# A nanobody against a polyhydroxyalkanoic acid system protein

A lone tyrosine sits in a loop beside a helical surface of leucines, isoleucines and charged side chains. This is our site, on a polyhydroxyalkanoic acid system protein from Gammaproteobacteria, of which the sequence may be just one domain.

Target: MTRITIERSHNLGIEEARQRAQVLADRLSSQYDVRCSWNGDCLEFKRSGADGRIEVGDDSVRVELKLGLLLSALGSTIRREIENTLDKSLQA

Starting nanobody: EVQLVESGGGQVETGGSLRLSCQASGSITRFAFAAWFRQRPGKEREFVATIRISDGTATYGSSVKGRFTISRDNAKSTVYLQMNSLKPEDTAVYYCYAFSIAMDSWGQGTQVTVSS

The predicted pose of the binder on its target:
């Protein structure tokens, strides 16, 4: 089992950051079979092979992902893709 | 849901070659990477190779490095595994896998048997 933790700073403020996370959650739910829900400022999602959460703060976002045994061999590859996606999502 | 279908499996002698194909039902450019896994008799499924769809960067398991090559053709929505210098221990069901943050998909597998 592999756990990936990625943190990025932003200067969007928590309300804008939550809105961007919500847009992502809406796309995941409508286009794919991903279950998403908020728990406070933490967006939790579940999918085959991995469980994840996005913690949204005033000036930072933290992504945590737990990989099942099969995906653990791809941990570094998955980390890179999450970093790229997060960097794109935090741009204006 | 994107479906993945493997083909190209079969029986081959030690030292031989096979090329596996994995056809996606939609564009593979929606995925971040694709991979091959295999399940040898009596063993759990294990990593073989992965390729980043955007630029073709490949990574291999230590037991296949130098013998196997993963590639993809975005226009055909297909991922390939070229297997050279096959050994009896390469006998397995080979599974295609595609991953994005939003979704993943597994193929049903194709049998490769390497005879002595």
């Amino acid at each position: 089992m592999t756990r990936i933790t990625i943190e990025r700073s932003h200067n969007l403020g928590i309300e804008e950051a939550r809105q961007r996370a919500q847009v992502l959650a809406d796309r995941l739910s409508s286009q794919y079979d991903v279950r998403c829900s908020w728990n406070g400022d933490c967006l939790e999602f579940k999918r085959s092979g991995a469980d994840g959460r996005i913690e949204v703060g005033d000036d930072s976002v933290r992504v945590e992902l737990k990989l099942g045994l099969l995906l653990s061999a791809l941990g570094s590859t998955i980390r890179r893709e999450i970093e790229n996606t997060l960097d794109k999502s935090l741009q204006a | 849901e994107v479906q993945l279908v493997e083909s190209g499996g079969g029986q081959v002698e030690t030292g031989g070659s096979l090329r596996l194909s994995c056809q996606a039902s939609g564009s593979i450019t929606r995925f971040a990477f694709a991979a091959w896994f295999r399940q040898r008799p009596g063993k759990e499924r294990e990593f073989v190779a992965t390729i980043r769809i955007s630029d073709g960067t490949a990574t291999y398991g230590s037991s296949v490095k130098g013998r196997f090559t993963i590639s993809r053709d975005n226009a055909k929505s297909t991922v390939y595994l070229q297997m050279n210098s096959l050994k009896p221990e390469d006998t397995a069901v080979y599974y295609c896998y595609a991953f994005s943050i939003a979704m993943d998909s597994w193929g049903q597998g194709t049998q490769v048997t390497v005879s002595s």

Every structure and effect on binding here is a computed judgment of a predicted interface, not a measurement. Numbering runs sequentially along each chain, without an antibody scheme. Each variant is compared with the baseline, the best design so far, initially a nanobody that cannot be placed reliably on the target.

## p.Phe99Val and p.Asp104Ser

We begin in the binder's CDR3, shrinking an aromatic residue and removing a charge, neither with known contacts. The variant ranks worse. Its placement is also uncertain, so contacts offer no explanation.

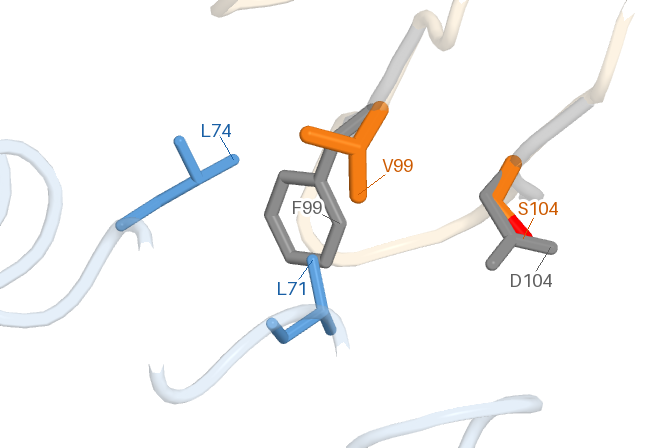
Here p.Phe99Val and p.Asp104Ser appear with target Leu71 and Leu74, the old binder overlaid on the new pose, with old side chains gray, new ones orange and target residues blue. Each close-up shows one of several predicted models, with close polar atoms joined by dashes; the text goes by what most predictions agree on, which may be fewer bonds.

## p.Arg52Asp

Next comes a charge reversal in CDR2, where the arginine has no established partner. The ranking is about the same. The binding mode remains unresolved, and we keep the baseline.

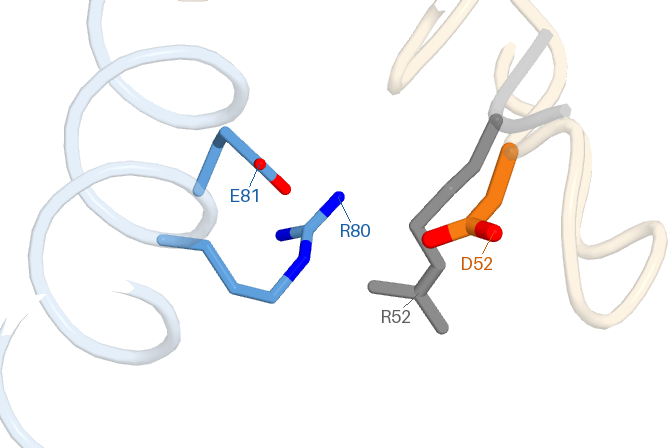
The change p.Arg52Asp is shown with target Arg80 and Glu81.

## p.Phe99Pro

Binder Phe99, still without defined contacts, becomes proline. The calculation disfavors it. No reliable pose emerges, though both changes tried here remove a large ring, which may matter.

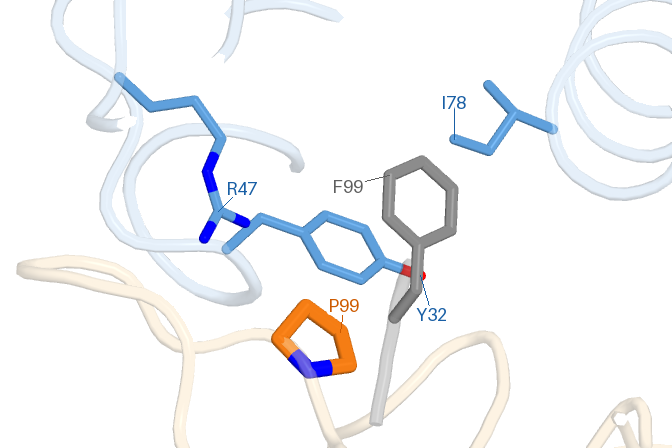
The change p.Phe99Pro is shown with target Tyr32, Arg47 and Ile78.

## p.Phe33Val and p.Phe99Trp

Now one unplaced phenylalanine shrinks in CDR1 while another grows in CDR3. This variant outperforms in silico and becomes the baseline.

We now have a credible pose, with binder Val33 against target Thr77 and binder Trp99 against target Ile78 and Glu81. The broad indole plausibly covers the helix well, but the two changes share the credit.

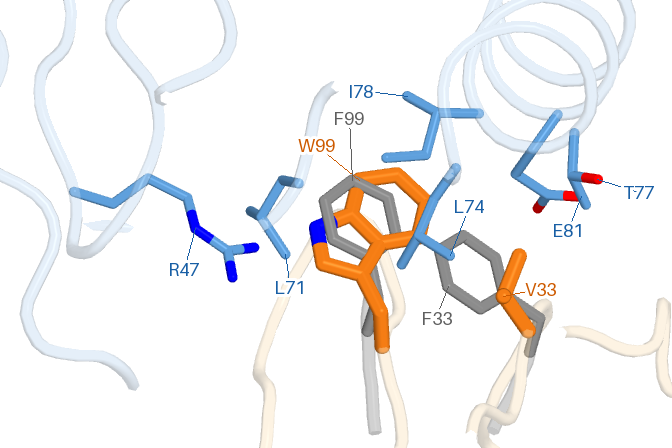
The changes p.Phe33Val and p.Phe99Trp are shown with target residues including Thr77, Ile78 and Glu81.

## p.Arg52Lys and p.Ser100Tyr

Binder Arg52 lies against target Thr77 and Arg80, positive charge beside positive charge. Binder Ser100 hydrogen-bonds to target Arg47 through the backbone. With lysine and tyrosine in their places, binding is predicted to be worse. The pose becomes uncertain, perhaps because lysine preserves the repulsion while tyrosine crowds the loop.

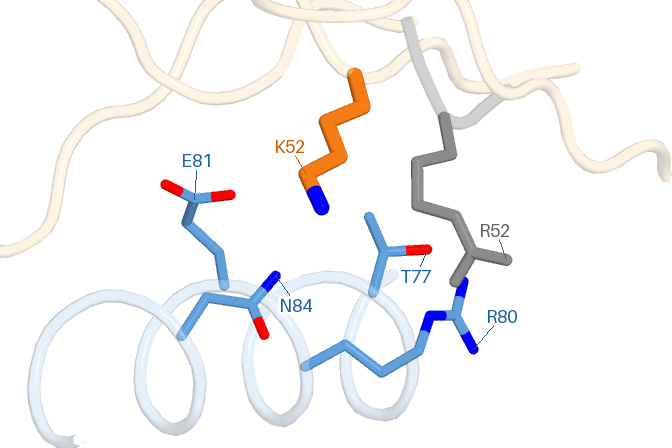
The change p.Arg52Lys is shown with target Thr77, Arg80, Glu81 and Asn84.

## p.Arg52Glu

The same binder arginine, beside target Thr77 and Arg80, becomes glutamate. The variant ranks far better, and we carry it forward.

Binder Glu52 forms a salt bridge with target Arg80 and a hydrogen bond with Thr77, so attraction probably replaces repulsion. The pose also shifts: binder Trp99 reaches target Leu74 and binder Ile101 reaches Leu28, while binder Ala102 and Met103 leave target Tyr32. Why did aspartate make no difference earlier? It is shorter, and it was tried in a design with no settled pose; either could matter.

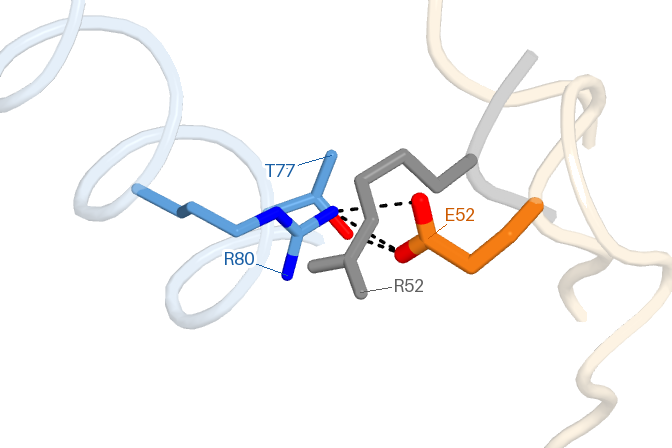
The change p.Arg52Glu is shown with target Thr77 and Arg80.

## p.Ile101Asn and p.Asp104Leu

Binder Ile101 rests on target Leu28, Ile82 and Thr85, with a backbone hydrogen bond to Arg47. Binder Asp104 pairs with target Arg47 and makes a backbone hydrogen bond to Gln31. The variant is expected to be a much weaker binder and has no dependable pose. It likely mismatches both surroundings, offering an amide to a greasy patch and a hydrocarbon to a charge.

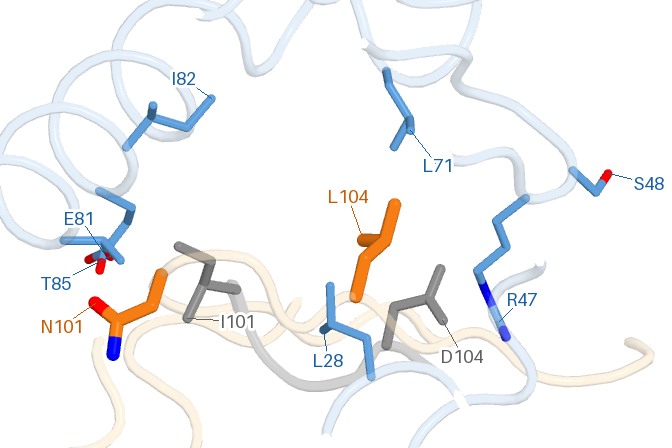
The changes p.Ile101Asn and p.Asp104Leu are shown with target residues including Leu28, Arg47, Ile82 and Thr85.

## p.Thr50Lys, p.Ala102Phe and p.Asp104Glu

Binder Thr50 touches target Leu74, binder Ala102 only grazes the target around Arg27 and Gln31, and binder Asp104 bonds with target Gln31 and Arg47. The calculation favors this trio of changes, giving us a new baseline.

Binder Lys50 keeps target Leu74 and adds a hydrogen bond to Ser76. Binder Phe102 spreads over target Arg27, Leu28 and Thr85, while binder Glu104 retains the Arg47 salt bridge and leans on target Tyr32. Nearby, binder Trp99 gains a hydrogen bond to that tyrosine, and binder Ile101 loses target Leu28 and Arg47. Added surface coverage may explain the gain, but no single change is isolated.

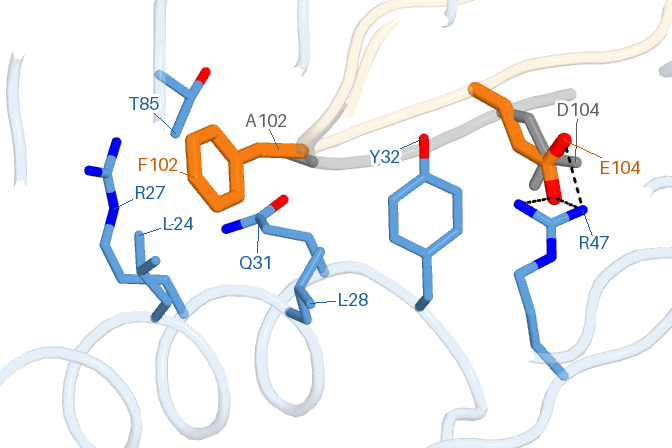
The changes p.Ala102Phe and p.Asp104Glu are shown with target residues including Arg27, Leu28, Tyr32, Arg47 and Thr85.

## p.Ala35Ser and p.Ile101Val

Binder Ala35 brushes target Leu74. Binder Ile101 contacts target Ile82 and Thr85, with a backbone hydrogen bond to Tyr32. The variant is predicted to bind better, so both changes stay.

Binder Ser35 remains peripheral. Binder Val101 keeps the hydrogen bond and lies on target Glu81 and Ile82, and binder Phe102 now reaches target Leu24. Perhaps the smaller valine lets its neighbor settle, although serine may contribute.

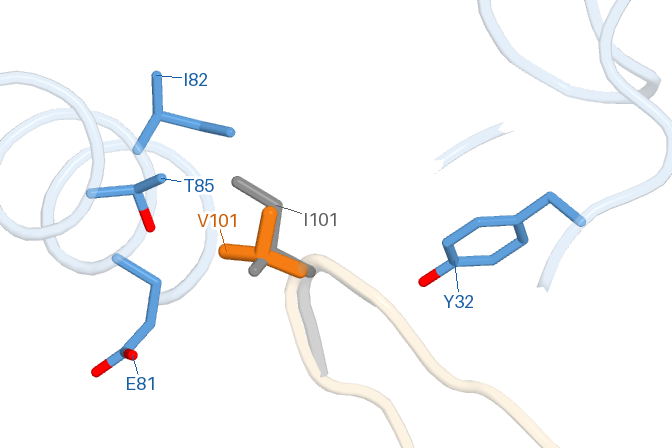
The change p.Ile101Val is shown with target Tyr32, Glu81, Ile82 and Thr85.

## p.Ser35Tyr and p.Glu104Trp

Large aromatics replace binder Ser35, at the edge of target Leu74, and binder Glu104, which engages target Tyr32 and Arg47. The variant underperforms badly in silico and cannot be placed with confidence. Tryptophan cannot form the salt bridge, and tyrosine may be too bulky.

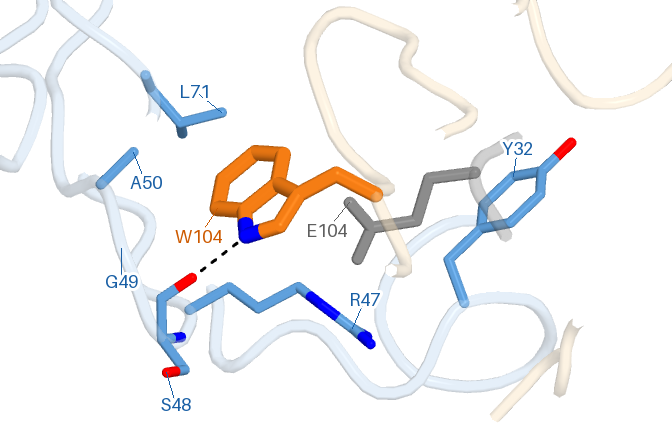
The change p.Glu104Trp is shown with target residues including Tyr32 and Arg47.

## p.Ser35Tyr, p.Tyr97Arg and p.Ser100Asn

Binder Ser35 skims target Leu74, binder Tyr97 covers target Leu71 and Leu74, and binder Ser100 makes a backbone hydrogen bond to target Tyr32. Changing them together ranks far worse, leaving the pose unresolved. Arginine seems a poor partner for leucines, but either companion change could be responsible.

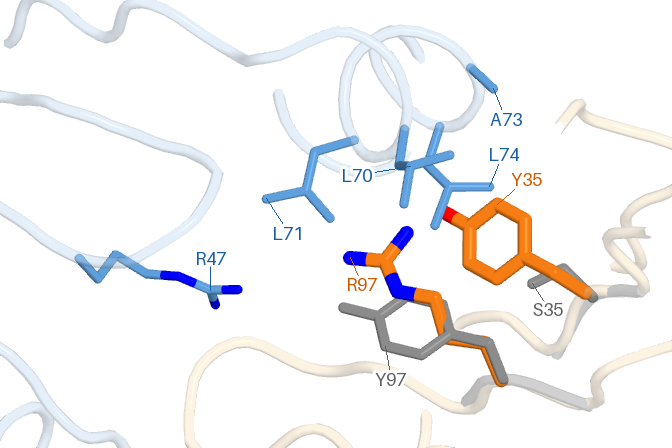
The changes p.Tyr97Arg and p.Ser35Tyr, overlaid on the baseline pose, are shown with target residues including Leu71 and Leu74.

## p.Ser35Asp, p.Phe102Leu and p.Glu104Asp

Binder Ser35 borders target Leu74, binder Phe102 spans target Leu24, Arg27, Leu28 and Thr85, and binder Glu104 meets target Tyr32 and Arg47. The calculation strongly disfavors this variant, and no clear pose survives. Aspartate at 104 made the salt bridge earlier, so suspicion falls more on the lost ring or the new charge near Leu74.

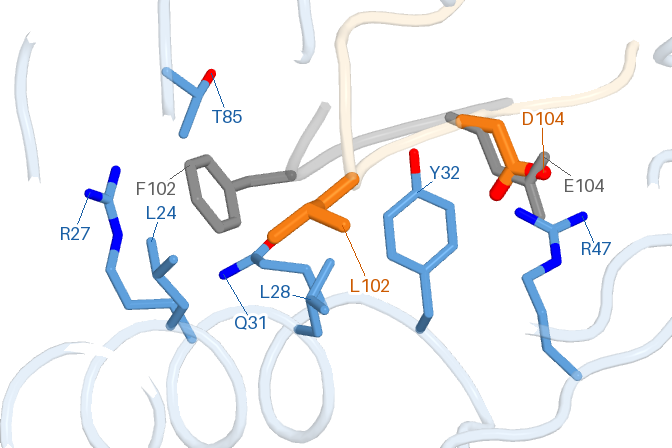
The changes p.Phe102Leu and p.Glu104Asp, overlaid on the baseline pose, are shown with target residues including Leu24, Leu28, Tyr32 and Arg47.

## p.Val33Leu and p.Ser35Ala

Binder Val33, against target Thr77, lengthens, and binder Ser35, near target Leu74, reverts to alanine. Predicted binding is much worse.

Yet binder Leu33 touches both target Leu74 and Thr77, and binder Ala35 still grazes Leu74. Binder Phe37 moves from target Ala73 to Leu74. Leucine may disturb the fit, but the contacts do not explain so large a drop.

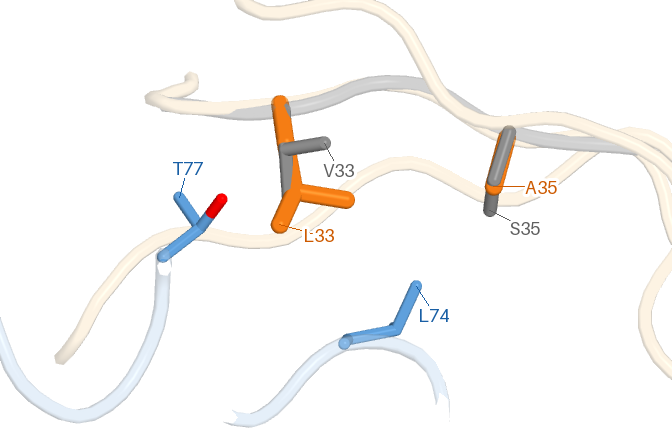
The changes p.Val33Leu and p.Ser35Ala are shown with target Leu74 and Thr77.

## p.Val101Asn, p.Phe102Asp and p.Met103Ile

Binder Val101 sits on target Glu81 and Ile82, and binder Phe102 on target Leu24, Arg27, Leu28 and Thr85. Binder Val101 and Met103 both make backbone hydrogen bonds to target Tyr32. This variant ranks far worse and loses its defined placement. Polar groups facing a largely hydrophobic surface are the likely cost.

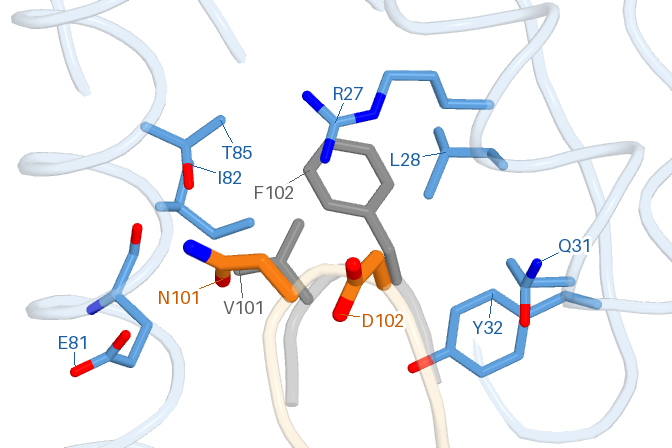
The changes p.Phe102Asp and p.Val101Asn, overlaid on the baseline pose, are shown with target residues including Leu28, Ile82 and Thr85.

## p.Ala32Val and p.Phe102Ile

Branched side chains replace binder Ala32, against target Glu81, and binder Phe102, across target Leu24, Arg27, Leu28 and Thr85. We get what is expected to be a far weaker binder.

Binder Val32 keeps its contact, but binder Ile102 merely skims target Arg27, Gln31 and Tyr32, and binder Glu52 loses its packing against target Thr77. Hydrophobicity alone seems insufficient at 102, where shape and reach probably matter.

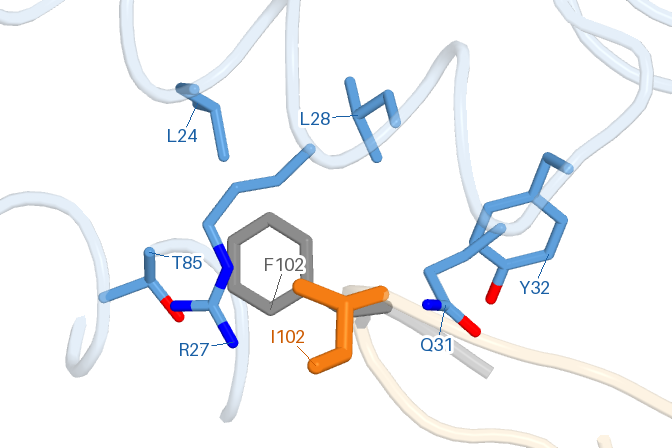
The change p.Phe102Ile is shown with target residues including Leu24, Arg27, Leu28 and Thr85.

## p.Val33Trp and p.Phe102Trp

Tryptophan replaces both binder Val33, on target Thr77, and binder Phe102, on the patch around target Leu28. In silico, the variant underperforms by a wide margin. No trustworthy pose remains, suggesting that at least one position lacks room for an indole.

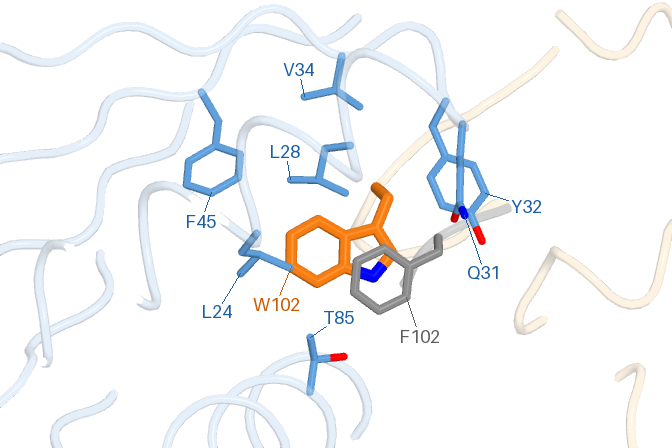
The change p.Phe102Trp is shown with target residues including Leu24, Leu28, Tyr32 and Thr85.

## p.Ser35Asp, p.Tyr97Leu and p.Val101Ala

Binder Ser35 is near target Leu74, binder Tyr97 lies on target Leu71 and Leu74, and binder Val101 meets target Tyr32, Glu81 and Ile82. The combination is heavily disfavored by the calculation, and its pose is uncertain. Trimming two packing residues while adding a charge beside a leucine plausibly undermines the fit.

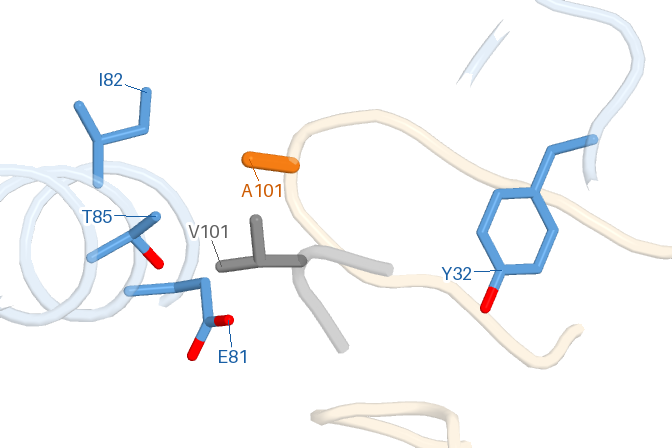
The change p.Val101Ala is shown with target Tyr32, Glu81, Ile82 and Thr85.

## What this target wants

The best design is the baseline reached with p.Ala35Ser and p.Ile101Val. It also carries p.Phe33Val, p.Thr50Lys, p.Arg52Glu, p.Phe99Trp, p.Ala102Phe and p.Asp104Glu. It ranks far better than the start, with a confidently predicted interface.

Best design: EVQLVESGGGQVETGGSLRLSCQASGSITRFAVASWFRQRPGKEREFVAKIEISDGTATYGSSVKGRFTISRDNAKSTVYLQMNSLKPEDTAVYYCYAWSVFMESWGQGTQVTVSS

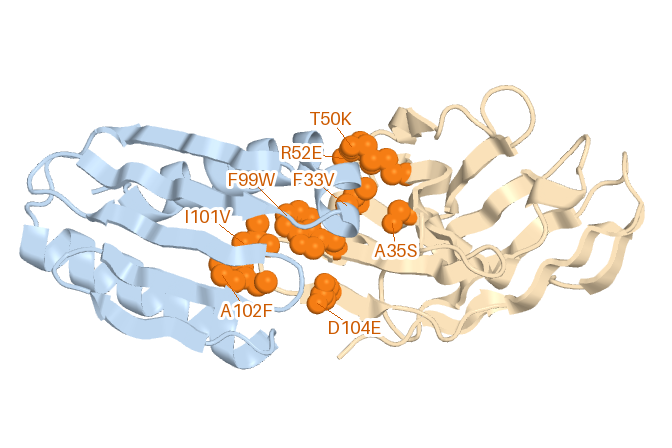
The whole complex shows the target in pale blue and the binder in pale orange, with side chains that differ from the start as orange spheres.

The predictions favor acidic binder residues facing two target arginines: Glu52 for Arg80, the only gain traced to a single change, and Glu104 for Arg47. They also favor aromatic cover of the helices, with binder Tyr97 on target Leu71 and Leu74, Trp99 on Thr77, Ile78 and Glu81, and Phe102 on Leu24, Arg27, Leu28 and Thr85.

Target Tyr32 gathers hydrogen bonds from binder Trp99 and the backbone at binder positions 100, 101 and 103. Binder Lys50 hydrogen-bonds to target Ser76 and Thr77, while framework residues Phe37, Arg45, Phe47 and Trp106 cover target Leu70 and Ala73.

Elsewhere on the binder, the calculations prefer compact side chains: valine at 33 and 101, and serine at 35 and 100. They argue against positive charge at 52, losing the acid at 104, bulk at 33 or 35, an acid at 35, polar residues at 101, and replacing Tyr97 or Phe102. Most of these warnings come from combined changes, so they are less certain for any one position.